Target, a cyclic phosphodiesterase from the grass family: MEPLDQSPEEAYSVWALPPEPVRGRLRRLMAGLCAVHGGPVFEPHVTVVGAVRLRRSAAIEALRAASAGVRPYTVRVTGGSGFYNRGCLVLEPTPEVISASDHCCSHFGYQRSTSYKPHLSLTYGDRAEEREAALRKKVEELDEDIRGLQFEISELALYTTEPGDVESWQLVEAYQLTTAEE

Starting design, a 65-residue minibinder: GMTAEEFLEEVRINPEYMAFIASKLGVKPSKETLTIKKLSEDEVEFIIENKKTGEIKKIRKKLEN

Backbone model:
Amino acid sequence: MEPLDQSPEEAYSVWALPPEPVRGRLRRLMAGLCAVHGGPVFEPHVTVVGAVRLRRSAAIEALRAASAGVRPYTVRVTGGSGFYNRGCLVLEPTPEVISASDHCCSHFGYQRSTSYKPHLSLTYGDRAEEREAALRKKVEELDEDIRGLQFEISELALYTTEPGDVESWQLVEAYQLTTAEE
Amino acid sequence: GMTAEEFLEEVRINPEYMAFIASKLGVKPSKETLTIKKLSEDEVEFIIENKKTGEIKKIRKKLEN
């Protein structure tokens, strides 16, 4: 029997959550950037599926189903000067990272209009060249070993992400990814 | 530069960036919603709707670089 869900459609995103102690390290980095620029605080995350409008029960079911088909995977911040771009840490687009996002996007009905560029958002603001250069330098000052930082993703989370309303964003559901296939 | 399609994808992927855009436009999220519509390959329209009255403001933006 199909569930009957008449809740309004809302914006949801799927985020891969870094494990501790990496998550705490990233929170401290983001707090240091916020001290310079202001702005709301949000959880450190890797975007897996961009914002999509769904009814709540459909979004939760899509996350449950998607998470069952994804195994823990490794994420790595790109080395070199390209590690930071447009407010984000740039992540290596390995086959595993790309496949996890593609798999989840298909469960959520998310159709990309451009290629997936794995990233971890740190801050947001205007993108004047001097400001971006200052932010890149500040990231390096706050965490000198950020390039090549590597961690395992073993948790996917569904968040409400209503555009323009950061204070309303809430964790809805999270699933641990398992290696157990046998 | 950036095409309208790339811009729209970026705001979907980074709702934090959408929040910055809303703030820059003076959108009050308790009272208004912001949506973004493609007008052409290099132009978008910001649509700000009052949640209570339904009044709509539209702002056109040409994407540079």
């Amino acid at each position: 029997m199909e569930p009957l869900d008449q809740s309004p459609e809302e914006a949801y995103s799927v985020w891969a959550l870094p494990p501790e102690p990496v998550r705490g390290r990233l929170r401290r980095l983001m707090a240091g950037l916020c001290a310079v620029h202001g702005g709301p605080v949000f959880e450190p995350h890797v975007t897996v599926v961009g914002a999509v409008r769904l009814r709540r029960s459909a979004a939760i079911e899509a996350l449950r189903a998607a998470s069952a088909g994804v195994r823990p995977y490794t994420v790595r911040v790109t080395g070199g000067s390209g590690f930071y771009n447009r407010g984000c840490l740039v992540l290596e687009p390995t086959p595993e990272v790309i496949s996890a996002s593609d798999h989840c996007c298909s469960h959520f009905g998310y159709q990309r209009s451009t290629s997936y560029k794995p990233h971890l958002s740190l801050t947001y603001g205007d993108r004047a060249e001097e400001r971006e250069a200052a932010l890149r330098k500040k990231v390096e000052e706050l965490d000198e070993d950020i390039r090549g930082l590597q961690f395992e993703i073993s948790e996917l989370a569904l968040y409400t992400t209503e555009p323009g309303d950061v204070e309303s964003w809430q964790l809805v559901e999270a699933y641990q990814l398992t290696t157990a296939e046998e | 530069g950036m095409t309208a399609e790339e811009f729209l994808e970026e705001v979907r992927i980074n709702p934090e960036y959408m929040a910055f855009i809303a703030s820059k436009l003076g959108v009050k999220p308790s009272k208004e919603t912001l949506t973004i519509k493609k007008l052409s390959e290099d132009e978008v329209e910001f649509i700000i709707e009052n949640k209570k009255t339904g009044e709509i403001k539209k702002i056109r933006k040409k994407l540079e670089n």

The site comprised target strand residues T47, H119 and S121 and the loops around them, including A51, R86, Y110 to T114, Y124 to R127 and T161 to W169. The binder approached it mainly through its first two helices, joined at N14. All structures and changes in binding reported here were computed, not measured. Each trial modified the incumbent, the best design up to that point, and was compared with it.

Trial 1 substituted M to I at position 2, in a loop that only grazed target R86. Carrying this substitution, the binder was predicted to be essentially unchanged in binding. I2 was equally peripheral, and the starting design remained the incumbent.

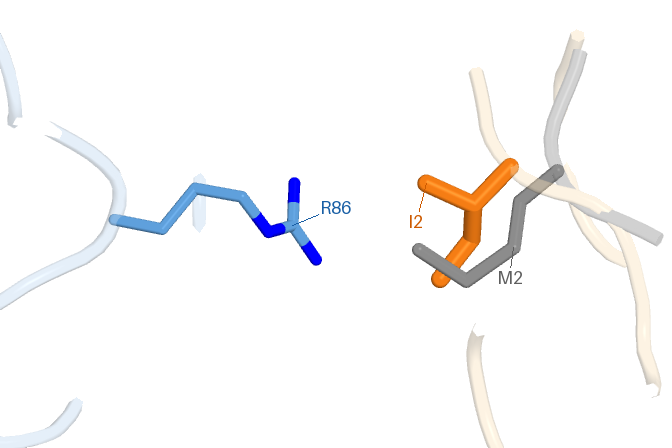
M to I at position 2 near target R86, with the old side chain gray, the new one orange and target residues blue. The close-ups each come from a single predicted structure, whose polar contacts are dashed; only those that persist from model to model count as bonds in the text.

Trial 2 combined I to Q at position 13, where the first helix lay against target T47, with R to K at position 60, a strand position without steady target contact. The predicted outcome was an improvement, and both were carried forward. Q13 formed a backbone hydrogen bond with target T47 and a hydrogen bond with target Y110. An amide plausibly suited these polar neighbours better than a hydrocarbon, although neither substitution was tested alone.

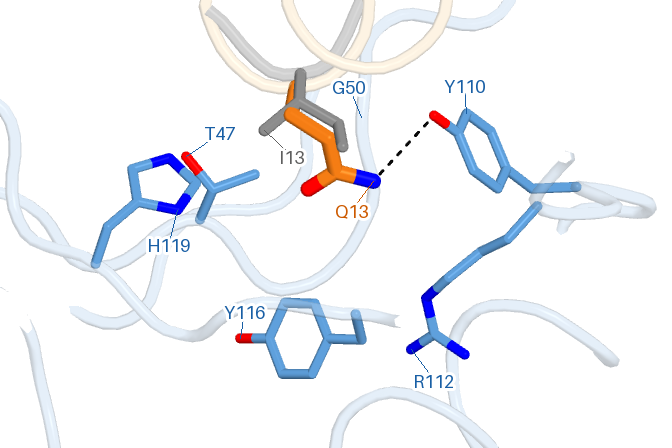
I to Q at position 13, with target T47, Y110 and H119.

Trial 3 substituted F to L at position 7, a first-helix residue with no steady target contact. The variant improved predicted binding and became the incumbent. L7 also stayed off the target, but binder V11 now packed against target P163, and binder R12 and Q13 gained hydrogen bonds to target S113 and H119, respectively. Some packing was lost elsewhere. The smaller side chain may have let the helix settle differently.

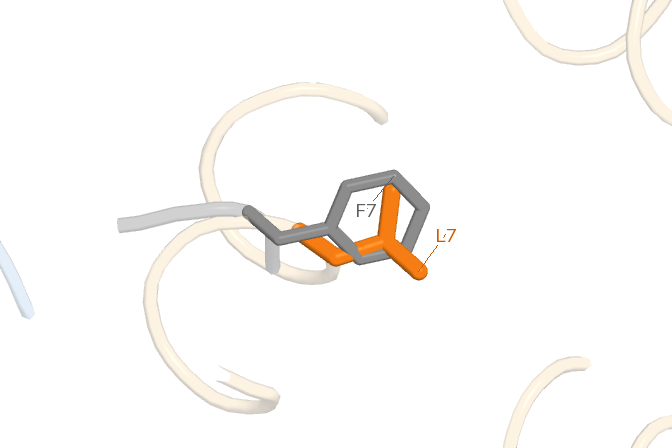
F to L at position 7, with no target residue close enough to draw.

Trial 4 paired Q to E at position 13 with M to Y at position 18. Q13 had engaged target T47, Y110 and H119, while M18, in the second helix, had rested on target P163 and G164. The resulting complex was predicted to be looser. E13 gained a salt bridge to target R112 but left H119, and Y18 kept only P163. Binder E9 and R12 lost their hydrogen bonds to target Y110, so the new ion pair may have come at the expense of the surrounding network.

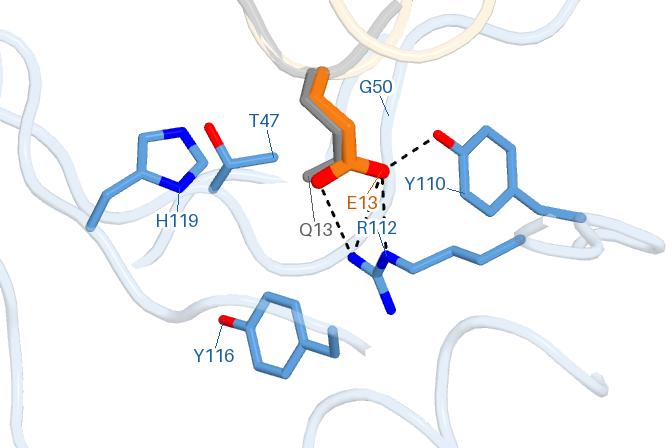
Q to E at position 13, with target T47, Y110, R112 and H119.

Trial 5 substituted N to G at position 14, whose asparagine hydrogen-bonded to target H119 and S121. The binder was predicted to be severely impaired in binding. G14 made no steady contact, and the neighbouring Q13 lost its bond to target Y110. Glycine probably both removed an anchor and loosened the link between the helices.

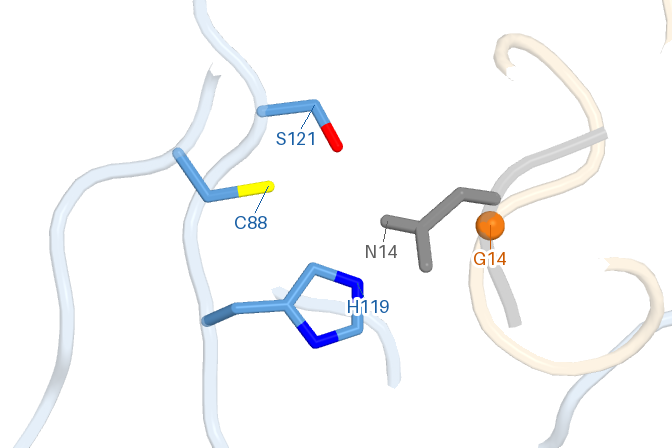
N to G at position 14, with target C88, H119 and S121.

Trial 6 substituted E to Y at position 6, a first-helix residue that just brushed target T114. The predicted outcome was no appreciable change, and the incumbent stood. Y6 only skimmed target R86 and T114, apparently too far out for its ring to matter.

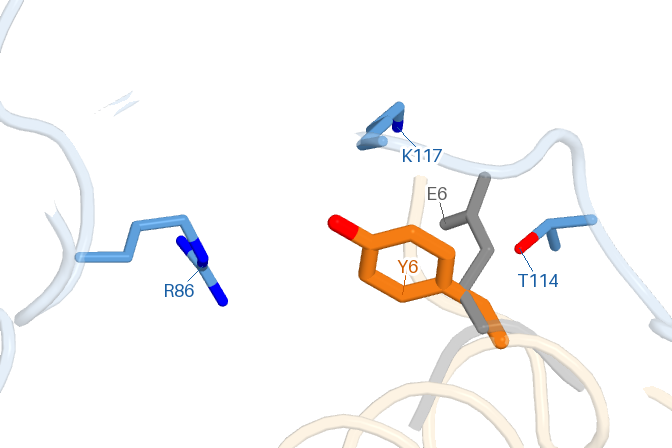
E to Y at position 6, with target R86, T114 and K117.

Trial 7 combined E to P at position 10 with A to L at position 19. E10, in the first helix, had formed salt bridges with target R86 and R127, and A19, in the second, had sat against target Y124 and G164. The variant reduced predicted binding. The binder shifted on the target, L19 reached target P40 and V166, and P10 made no steady contact. Lost charge pairing, helix distortion by proline and the bulkier leucine could each have contributed.

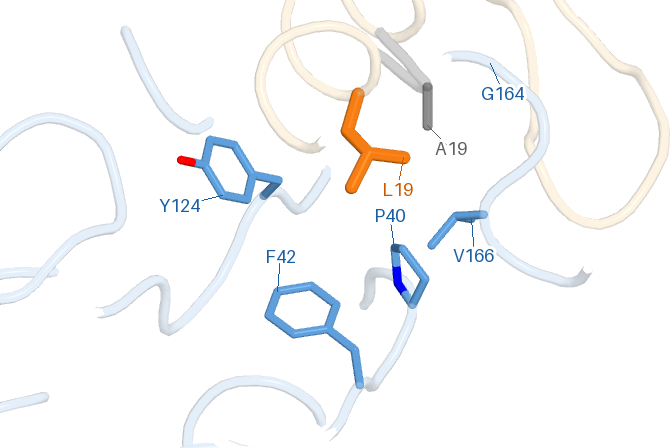
A to L at position 19, with target P40, Y124, G164 and V166.

Trial 8 paired E to R at position 9 with P to T at position 15. E9 had hydrogen-bonded to target Y110 and S113 and lain against R112. P15, at the start of the second helix, had nestled among target T161, P163 and W169. The complex was predicted to be far looser, and no reliable binding arrangement emerged. Either a positive charge near target R112 or loss of the rigid proline ring could have been responsible.

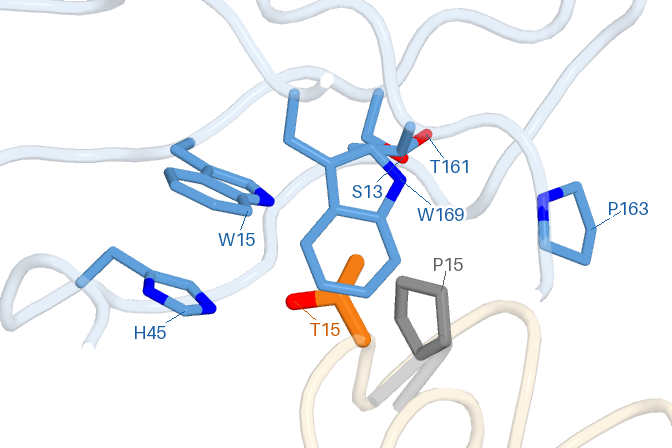
P to T at position 15, with target T161, P163 and W169.

Trial 9 combined E to S at position 10 with Y to A at position 17. E10 had paired with target R86 and R127, and Y17, in the second helix, had packed against the same R127. Carrying both, the binder was predicted to be greatly impaired. S10 had no steady partner and A17 only grazed target Y124. Removing both charge pairing and aromatic packing from target R127 was a likely cause.

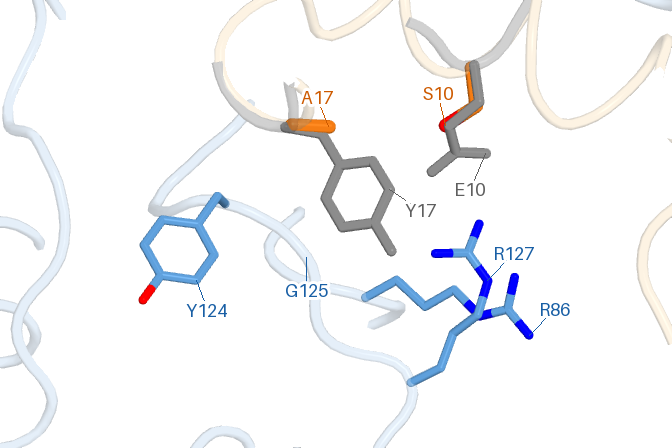
Y to A at position 17 and E to S at position 10, with target R86, Y124 and R127.

Trial 10 paired Y to E at position 17, which had lain against target R127, with A to Y at position 19, which had touched target Y124 and G164. The predicted outcome was a steep decline. E17 nevertheless formed a salt bridge with target R127 and a hydrogen bond to the G125 backbone, and Y19 reached target P40. These contacts did not explain the result; a charge may have been a poor replacement for the ring at 17, or tyrosine too large at 19.

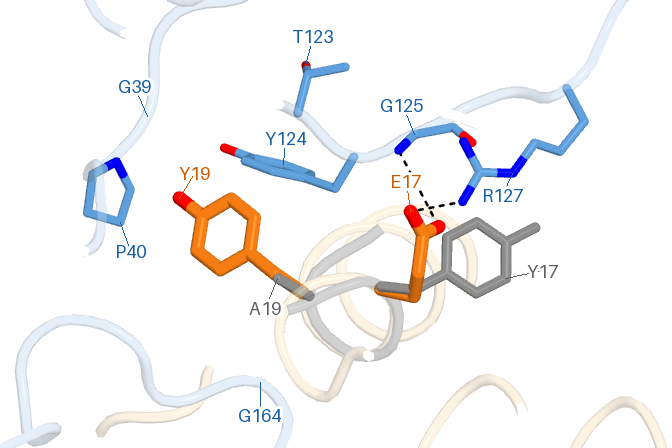
A to Y at position 19 and Y to E at position 17, with target P40, Y124, G125 and R127.

Trial 11 substituted E to W at position 10 alone, replacing the partner of target R86 and R127. The variant reduced predicted binding. W10 packed against target C88, but both salt bridges disappeared. In line with the proline and serine variants, this suggested that an acid suited the position better than a neutral residue.

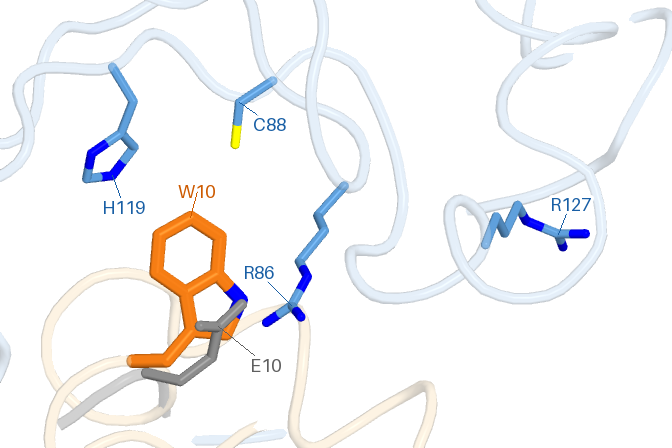
E to W at position 10, with target R86, C88 and R127.

Trial 12 substituted N to R at position 14, the hydrogen-bonding partner of target H119 and S121. The complex was predicted to be about as tight as with the incumbent, which was retained. R14 bonded to the backbone of target R86 and packed against C88 and H119. It also approached the like charge of target R127, and binder E10 lost its salt bridge to R86. Unlike glycine, arginine seemed to supply enough new contact to offset its costs.

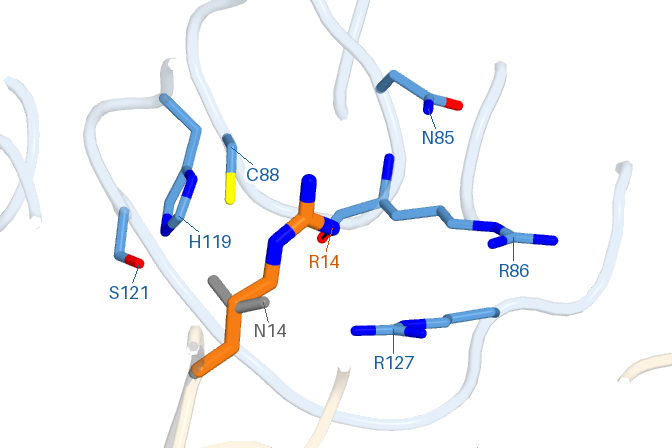
N to R at position 14, with target R86, C88, H119, S121 and R127.

Trial 13 combined Q to R at position 13 with P to K at position 15. Q13 had bonded to target T47, Y110 and H119, and P15 had packed against target T161, P163 and W169. The binder was predicted to be severely impaired and could not be placed with confidence. Long cationic side chains may have fitted these close-packed positions poorly, but their separate effects were unresolved.

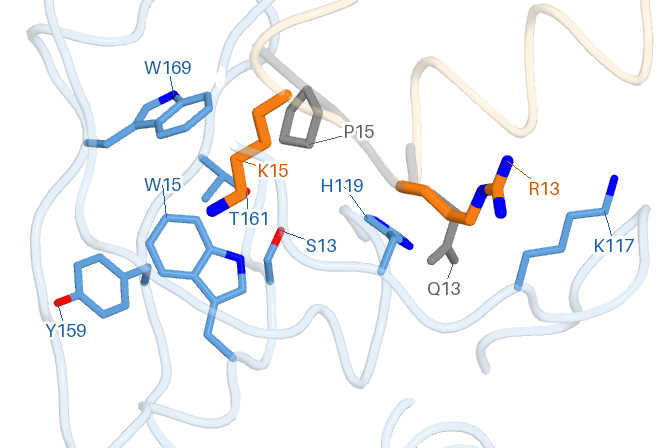
P to K at position 15 and Q to R at position 13, overlaid on the incumbent's pose, with target H119, T161 and W169.

Trial 14 substituted R to H at position 12. This first-helix arginine had packed against target Y110, hydrogen-bonded to Y110 and S113, and paired backbone to backbone with target A51. The predicted outcome was a large decline. H12 kept A51 and Y110 and added packing against target G50, but lost S113, while binder V11 left target P163. Arginine's reach may have mattered, although the contacts only partly explained so large an effect.

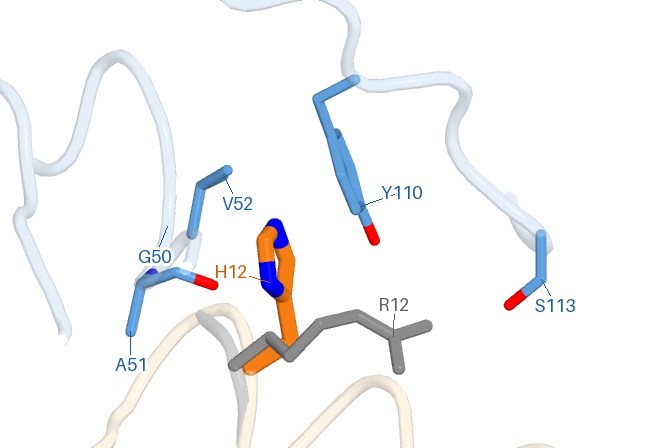
R to H at position 12, with target G50, A51, Y110 and S113.

Trial 15 paired R to Y at position 12, which had engaged target A51, Y110 and S113, with P to V at position 29, a loop residue resting on target D165. The variant sharply reduced predicted binding and yielded no dependable pose. As with histidine, a ring may have been unable to replace arginine, though a contribution from V29 could not be excluded.

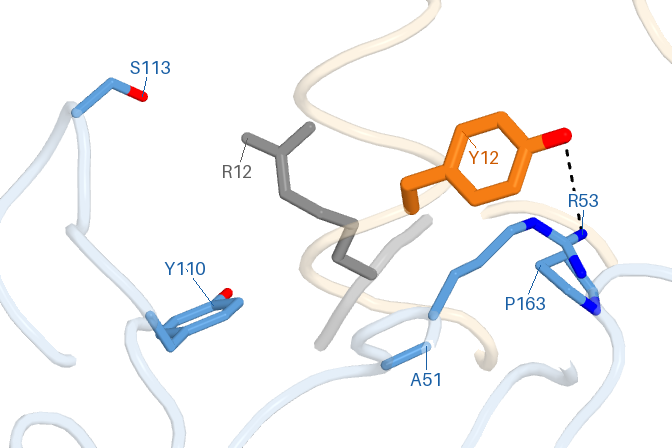
R to Y at position 12, with target A51, Y110 and S113.

Trial 16 substituted A to G at position 19, where the methyl group met target Y124 and G164. The complex was predicted to be looser. G19 made only faint contact with either residue. The methyl group probably filled a small space, and alanine also stabilizes helices better than glycine.

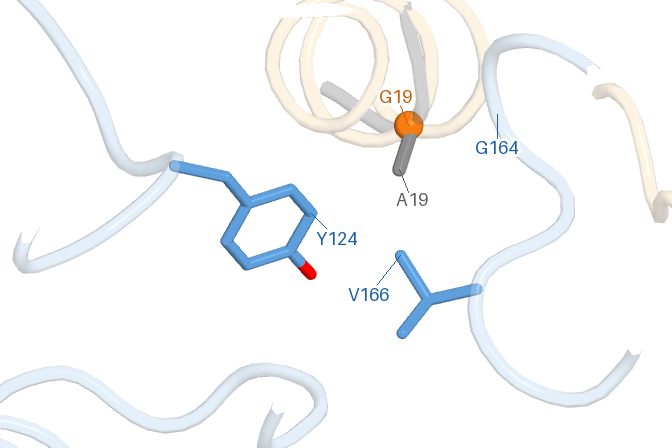
A to G at position 19, with target Y124, G164 and V166.

Trial 17 substituted Y to S at position 17, whose ring lay against target R127. Carrying this substitution alone, the binder was predicted to be greatly impaired. S17 no longer reached R127 and only brushed target G125. Together with the alanine and glutamate variants, this pointed to a need for a broad side chain against the arginine, possibly for a cation–π interaction.

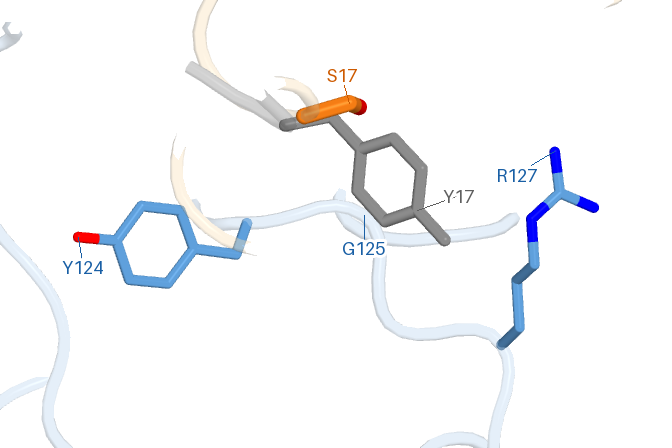
Y to S at position 17, with target Y124, G125 and R127.

Trial 18 combined E to Y at position 9 with E to F at position 16. E9 had bonded to target Y110 and S113. E16, in the second helix, had bonded to target S121 while packing among F42, Y124 and W169. The predicted outcome was a steep decline, with no reliable model of the complex. Crowding or lost carboxylate hydrogen bonds at either position could have accounted for it.

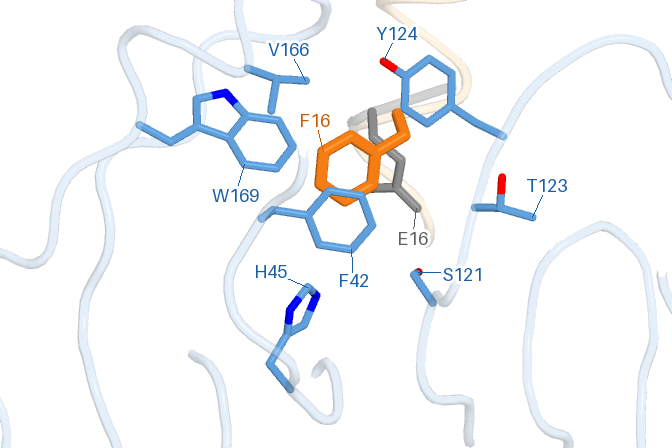
E to F at position 16, overlaid on the incumbent's pose, with target F42, S121, Y124 and W169.

The best design overall came from trial 3 and carried F to L at position 7, I to Q at position 13 and R to K at position 60. It was predicted to bind far better than the starting design, with a confidently modelled interface.

Its sequence was: GMTAEELLEEVRQNPEYMAFIASKLGVKPSKETLTIKKLSEDEVEFIIENKKTGEIKKIKKKLEN

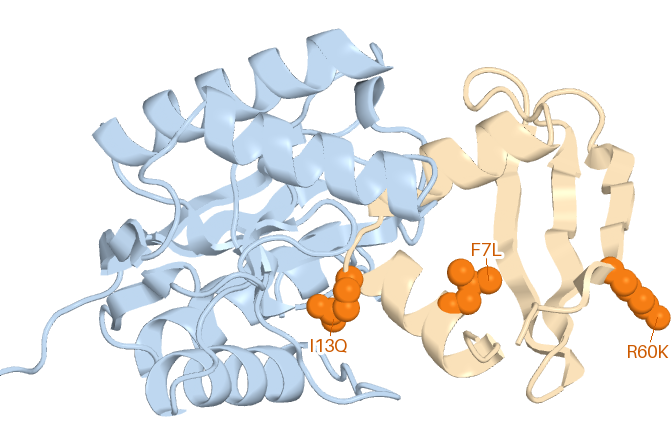
The final complex, with the target pale blue, the binder pale orange and the side chains that differ from the start as orange spheres.

Against this target, the predictions favored an interface carried by binder positions 9 to 20. Single substitutions supported an acid at 10 for target R86 and R127, arginine at 12 for target Y110 and S113, tyrosine at 17 against target R127, and alanine at 19 against target Y124 and G164. Position 14 needed a side chain able to reach target H119, with asparagine and arginine about equal. Away from the interface, leucine was preferred to phenylalanine at 7, while positions 2 and 6 tolerated the substitutions tried.

Evidence from paired substitutions was less direct. It favored a neutral amide at 13 near target T47 and Y110, glutamates at 9 and 16 for hydrogen bonds to target hydroxyl groups, and proline at 15 against target P163 and W169. The predictions argued against glycine at 14 or 19, a ring at 12, and loss of the acid at 10 or the tyrosine at 17. They also gave no support to bulk at 19, or to new salt bridges made at the cost of existing packing and hydrogen bonds.